# Binding the strands, loop and terminal helix of NfuA

An isoleucine sits in the loop between the target's last strand and its terminal helix, offering a hydrophobic side chain amid backbone groups that can form hydrogen bonds. The target is the Fe/S biogenesis protein NfuA from Eubacteriales, and its partner here is a 91-residue minibinder. All structures and binding effects below are computed predictions, not experimental findings.

Target sequence: MYEELEAVLDEHVRPLLWGDGGDMEVLEVEDGVVRFKLKGRCAGCPAADLTTEALIQSELVERVPGIRKAVLVQDISDELLDQARAIIRSHHGG

Starting binder sequence: DMSLVEAVDEMIELLSESDLKEAKKARRELKKVKKADPDDYEVLENAIDATIEVIDKLEEIKYYDMEKRLTRLFNAFLAAIRRFLRRKRNQ

Predicted complex (target, then binder):
Amino acid sequence: MYEELEAVLDEHVRPLLWGDGGDMEVLEVEDGVVRFKLKGRCAGCPAADLTTEALIQSELVERVPGIRKAVLVQDISDELLDQARAIIRSHHGG
Amino acid sequence: DMSLVEAVDEMIELLSESDLKEAKKARRELKKVKKADPDDYEVLENAIDATIEVIDKLEEIKYYDMEKRLTRLFNAFLAAIRRFLRRKRNQ
């Protein structure tokens, strides 16, 4: 199951994400539900997240037998975290 | 664009839905952010660290719906910290 799932992702999904500087990672497949997260520049953009979730779900449901749903698990924005901590630390010395 | 206080309030409300010890700790740290001067940088760092622990725990126990909701709020909280501290720096 997940070998076929990964092959579909590599062929039909990841090239679209790579074009935007992004990627994705499968976290879990259970009961026909794929849980995944976005990586790179695609991560943390709320409007793009909804569109990307729908696209990935459509491709997987169509092409991978047994898959009936895809759910985006939100990831912490490393960029925001690094920026917030940097600003906090810059004021710490005052 | 959520304000710092709005993001904190939303996270506290969401975390109250859980009995996890990590969630209880994060609620305590977030309440300190509301009561303390936002310039109390140790309070801000403690709240960040405690919330990350909840998010990690939620992923570990596969509470993905709550993880998704909390992470969205946490990213808004980080953005609000950045906006707030930049605004104060310019004043």

The binder lays helices 3 and 4 across that isoleucine, target Ile76, and the flanking strands and helix. Each trial mutates the current lead, initially the starting design.

## The helical face and the strands

Trial 1, Leu78Arg/Ile81Phe, is predicted to bind far worse. In the current lead, binder Leu78 nestles against target Leu80, Leu81 and Ala84, while binder Ile81 meets target Ile88. The variant cannot be placed reliably. Burying a charge in this hydrophobic patch is a likely cost, though the bulkier phenylalanine may contribute.

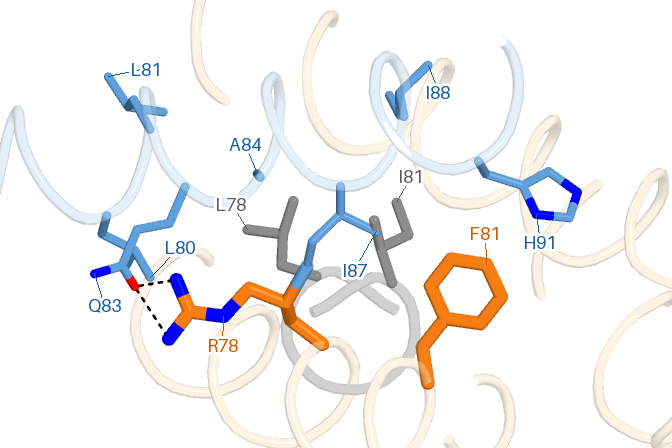
Leu78Arg/Ile81Phe near target Leu80, Leu81, Ala84 and Ile88, with old side chains gray, new ones orange and target residues blue. Each close-up shows one of several predicted models, with close polar atoms joined by dashes; only those that persist from model to model count as bonds in the text.

Trial 2, Glu67Leu/Lys68Ser, outperforms the starting design in silico and becomes the current lead. On helix 4, leucine takes over glutamate's contact with target Val73. Serine gives up lysine's salt bridge to target Glu53 and also settles against Val73. Uncharged neighbors plausibly suit this valine, but the mutations cannot be credited separately.

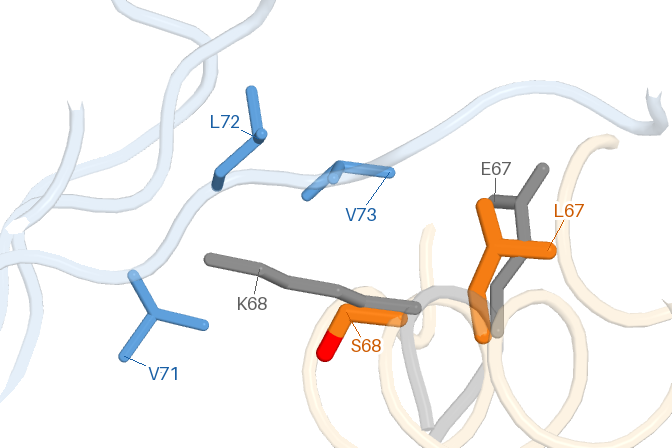
Glu67Leu/Lys68Ser beside target Val71, Leu72 and Val73, with the old binder overlaid on the new pose.

With Ile48Gly/Tyr64Ala in trial 3, predicted affinity decreases sharply. Binder Ile48 only grazes the target helix, whereas Tyr64 spreads over target Leu27, Glu28, Arg35 and Val73. No dependable pose emerges for the variant. Alanine removes a broad contact surface, and glycine may also destabilize helix 3.

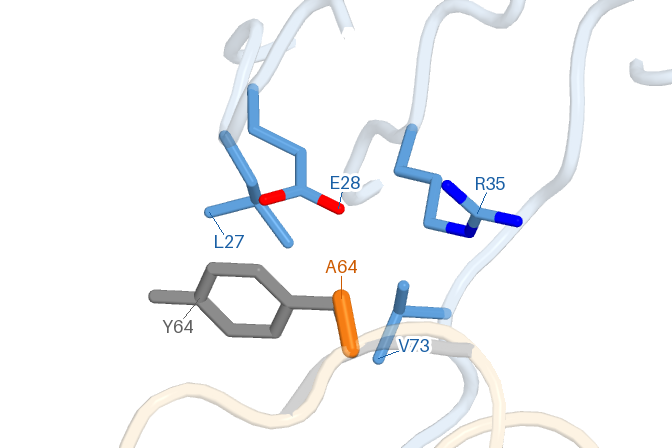
Tyr64Ala near target Leu27, Glu28, Arg35 and Val73, with the variant overlaid on the earlier pose.

## The central loop and its flanks

Trial 4, Tyr41Glu/Asn75His, is predicted to bind worse. Binder Asn75 hydrogen-bonds to the backbone of target Asp75 and Ser77; histidine loses these bonds and leans on target Leu80. On helix 3, glutamate hydrogen-bonds to target His91 but drops tyrosine's contacts with Ile88 and His92. The binder shifts, breaking salt bridges to target Arg85 and Arg89.

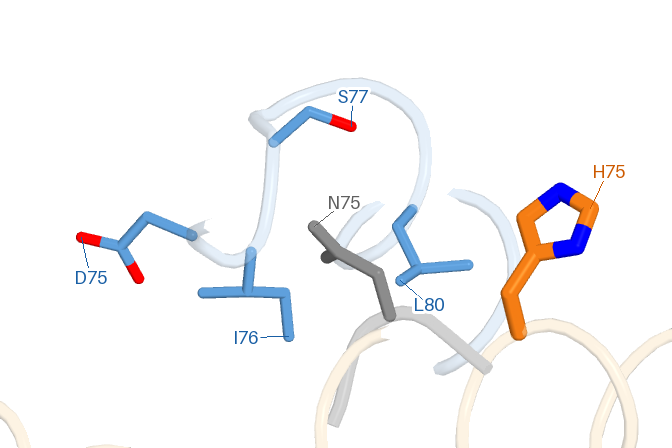
Asn75His beside target Asp75, Ile76, Ser77 and Leu80.

Arg72Tyr/Phe74Ile, trial 5, underperforms in silico. Binder position 72 hardly reaches the target with either side chain. Binder Phe74 rests on target Ile76, which the smaller isoleucine only brushes, suggesting that the ring's reach matters.

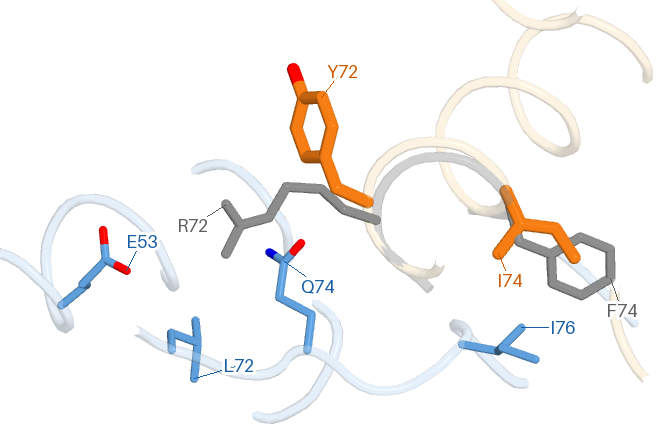
Arg72Tyr/Phe74Ile with target Glu53, Leu72, Gln74 and Ile76.

Trial 6 introduces Tyr64Asp/Leu67Trp, and predicted affinity decreases steeply. Aspartate trades tyrosine's broad packing for a salt bridge to target Arg35. Tryptophan stays on target Val73, but binder Ser68 loses contact there. The charge pair may be a poor substitute for the ring, or tryptophan may crowd its neighbor.

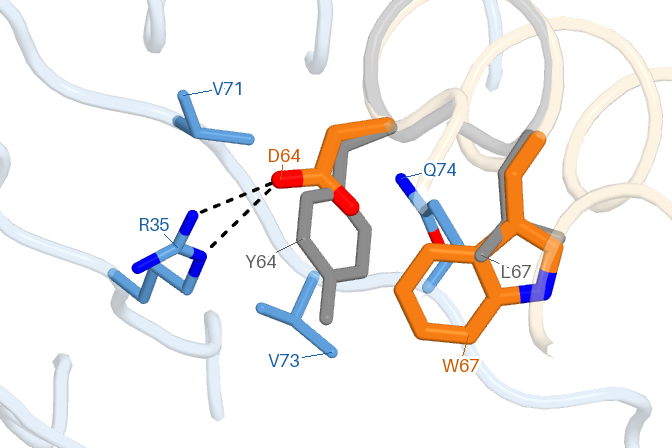
Tyr64Asp/Leu67Trp near target Arg35 and Val73, with the old binder overlaid on the new pose.

In trial 7, Tyr41Val/Asn75Gln is predicted to bind worse. Of tyrosine's partners, valine keeps only target His91. Glutamine, like histidine earlier, leaves the loop backbone for target Leu80, and the binder again shifts. It shares asparagine's amide, so side-chain length may matter, although both trials also alter position 41.

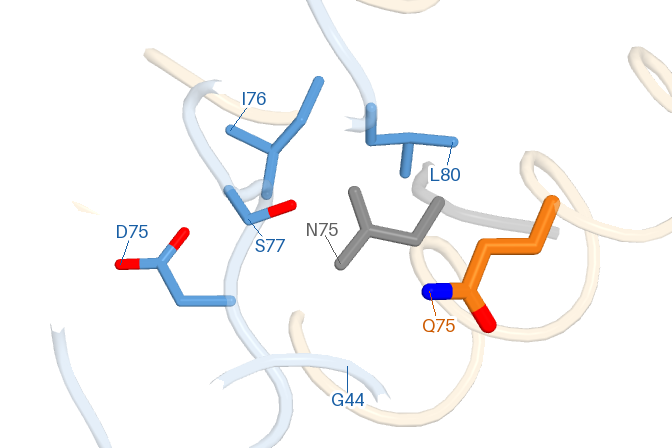
Asn75Gln beside target Asp75, Ile76, Ser77 and Leu80.

Trial 8, Glu45Phe/Tyr64Asp, underperforms by a wide margin in silico. It removes both helix 3's salt bridge to target Arg89 and the ring covering the target strands. Either loss could matter, and the modelled placement is too uncertain to reveal new contacts.

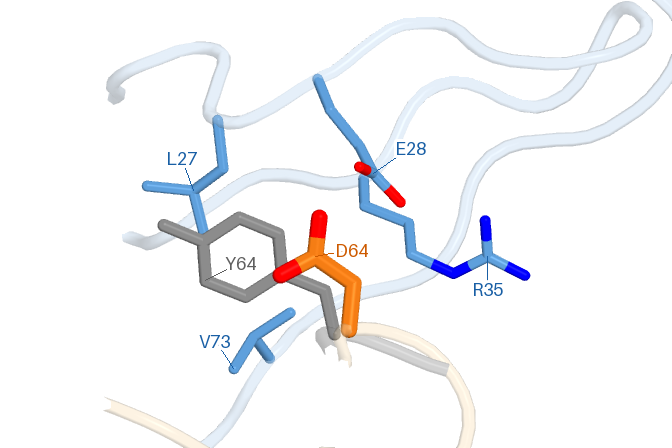
Tyr64Asp near target Leu27, Glu28, Arg35 and Val73, with the variant overlaid on the earlier pose.

Asp65Glu/Leu67Lys in trial 9 leaves predicted affinity about unchanged. Binder position 65 loses its salt bridge to target Arg35. Lysine exchanges leucine's packing on target Val73 for a salt bridge to Asp75 and a hydrogen bond to the Gln74 backbone. Gains and losses may cancel, and neither mutation is kept.

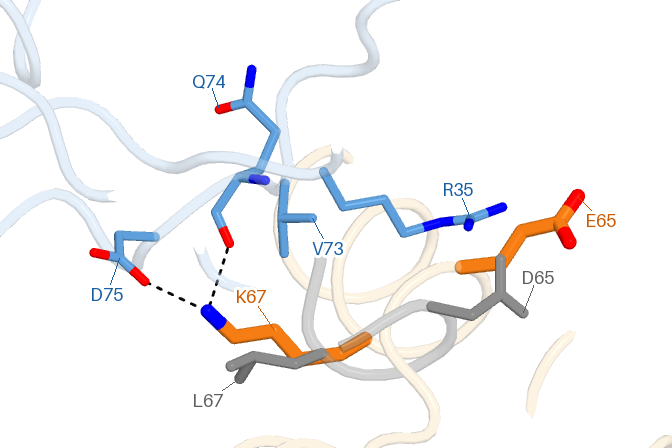
Asp65Glu/Leu67Lys with target Arg35, Val73, Gln74 and Asp75.

## Along the terminal helix

Trial 10, Leu44Phe/Arg89Leu, is predicted to bind better and becomes the current lead. Phenylalanine preserves helix 3's contact with target Ile88. Where binder Arg89 merely skims target His91, leucine lies against both Ile87 and His91. Fuller hydrophobic coverage is a reasonable explanation, and either mutation could supply it.

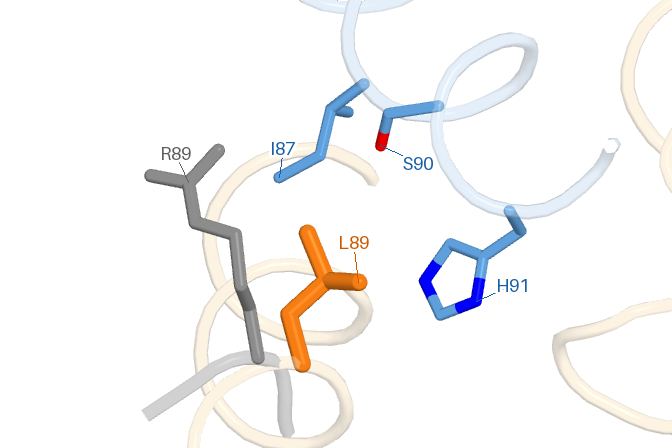
Arg89Leu beside target Ile87, Ser90 and His91.

With Asp39His/Leu78Phe/Leu85Ile in trial 11, predicted affinity decreases greatly. Phenylalanine reaches target Gln83 and Ile87 but loses Leu81. Isoleucine gives up binder Leu85's hold on target Ile87, Ile88 and His91, while binder loop position 39 loses a marginal contact with His91. The pose shifts, suggesting that shape matters here as well as hydrophobicity.

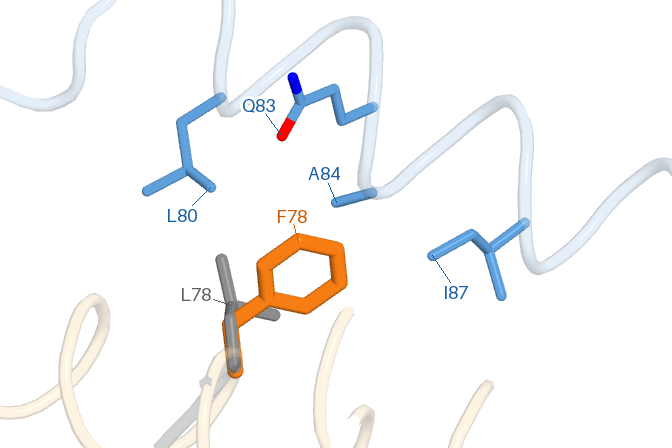
Leu78Phe near target Leu80, Gln83, Ala84 and Ile87, with the old binder overlaid on the new pose.

Trial 12 introduces Asp1Ser/Asp65Gln/Arg82Leu, and predicted affinity increases. Leucine forgoes arginine's hydrogen bond to target Gln83 but packs across Gln83, Ala84 and Ile87. Glutamine touches target Arg35 without the former salt bridge, and binder position 1 has no lasting contact either way. The added nonpolar packing may explain the gain, though it is not tested alone. All three mutations enter the current lead.

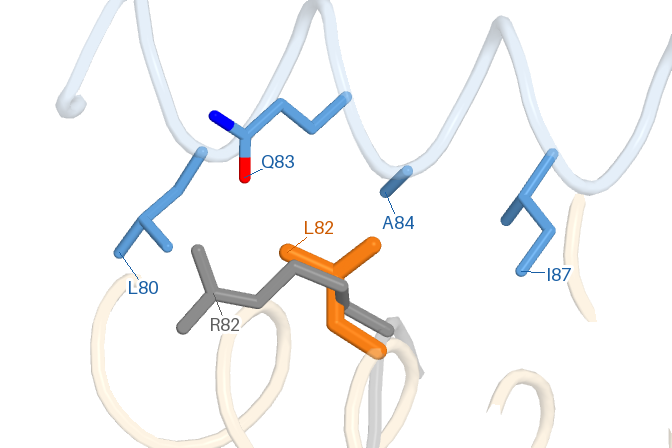
Arg82Leu with target Leu80, Gln83, Ala84 and Ile87.

## From the strands to the helix tip

Glu42Gln/Tyr64Ile, trial 13, underperforms in silico. Binder position 42 has no stable target partner before or after. Isoleucine keeps tyrosine's contacts with target Leu27 and Glu28 and adds Arg35. However, binder Leu67 leaves target Val73, and binder Thr71 loses its hydrogen bond to the target Gln74 backbone. A branched side chain may seat helix 4 differently from a flat ring.

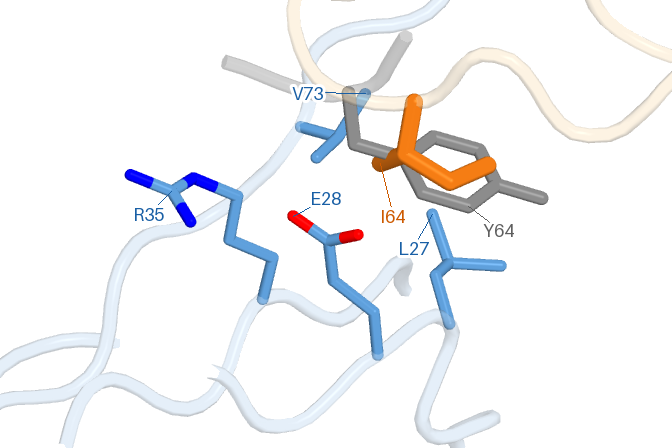
Tyr64Ile beside target Leu27, Glu28, Arg35 and Val73.

Trial 14, Ile48Leu/Met66Phe/Asn75Lys, is predicted to bind far worse. Binder Leu48 firms up a glancing contact with target Ile88, and position 66 remains without a steady partner. Lysine forms a salt bridge to target Asp49 but abandons asparagine's hydrogen bonds to the loop backbone, probably the costlier change.

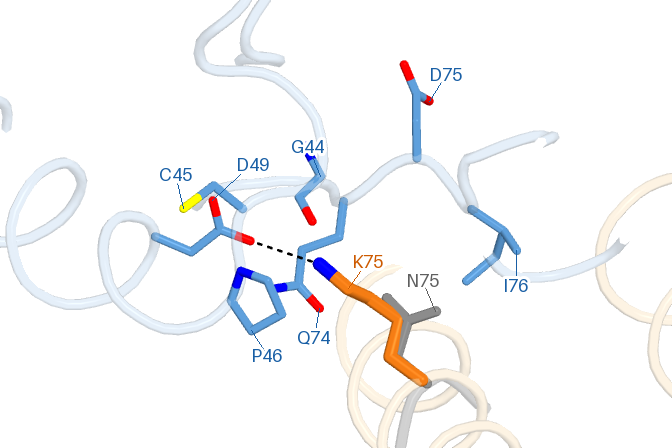
Asn75Lys near target Asp49, Gln74, Asp75 and Ile76.

In trial 15, Lys62Gly/Ser68Asn/Leu89Met heavily underperforms in silico. Glycine, in a binder loop, gains only a faint contact with target Glu28. Asparagine stays on target Val73 and adds hydrogen bonds to the Leu72 and Gln74 backbone, while binder Thr71 loses its own bond there. Methionine keeps target Ile87 but loses His91. These contacts do not readily explain so large a drop.

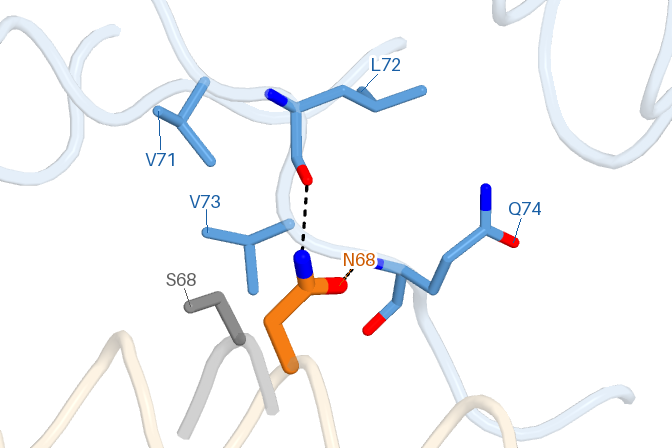
Ser68Asn beside target Val71, Leu72, Val73 and Gln74.

Trial 16, Tyr41Gln/Ala79Tyr/Arg86Met, is predicted to bind about as well as the current lead and is not carried forward. Glutamine swaps tyrosine's contact with target His92 for Ile88 and Arg89. Binder positions 79 and 86 keep their respective partners, target Leu80 and Ile87, suggesting some tolerance at these sites.

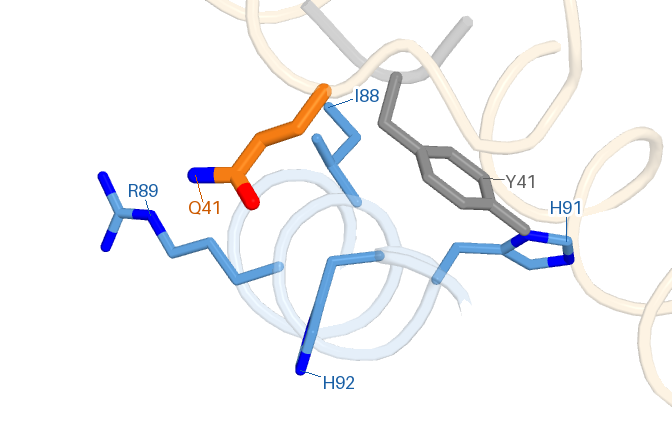
Tyr41Gln with target Ile88, Arg89, His91 and His92.

## The whole interface

The best design overall comes from trial 12. It carries Asp1Ser/Leu44Phe/Asp65Gln/Glu67Leu/Lys68Ser/Arg82Leu/Arg89Leu, has a confidently modelled interface, and is predicted to bind far better than the start.

Final binder sequence: SMSLVEAVDEMIELLSESDLKEAKKARRELKKVKKADPDDYEVFENAIDATIEVIDKLEEIKYYQMLSRLTRLFNAFLAAILRFLRRKLNQ

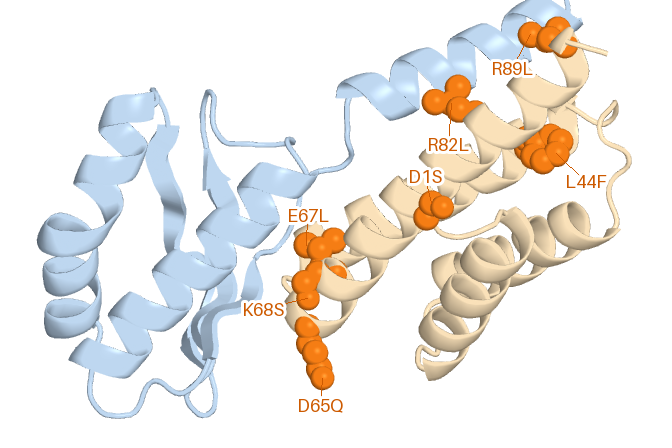
The final complex, with the target pale blue, the binder pale orange and side chains that differ from the start as orange spheres.

Along the target helix, the predictions favor a hydrophobic stripe of binder leucines at 78, 82, 85 and 89, joined by Phe44, with Glu45 and Asp49 pairing with the target's arginines. At the loop, they favor binder Phe74 against target Ile76, with short polar Asn75 and Thr71 bonding to the backbone. Over the strands, they favor aromatic Tyr64 beside nonpolar Leu67 and small Ser68 on the binder.

Because every trial combines mutations, these preferences are inferences. The predictions disfavor charge or extra bulk at binder position 78, loss of the ring at 64 or 74, and longer side chains at 75, even when the replacement gains a salt bridge.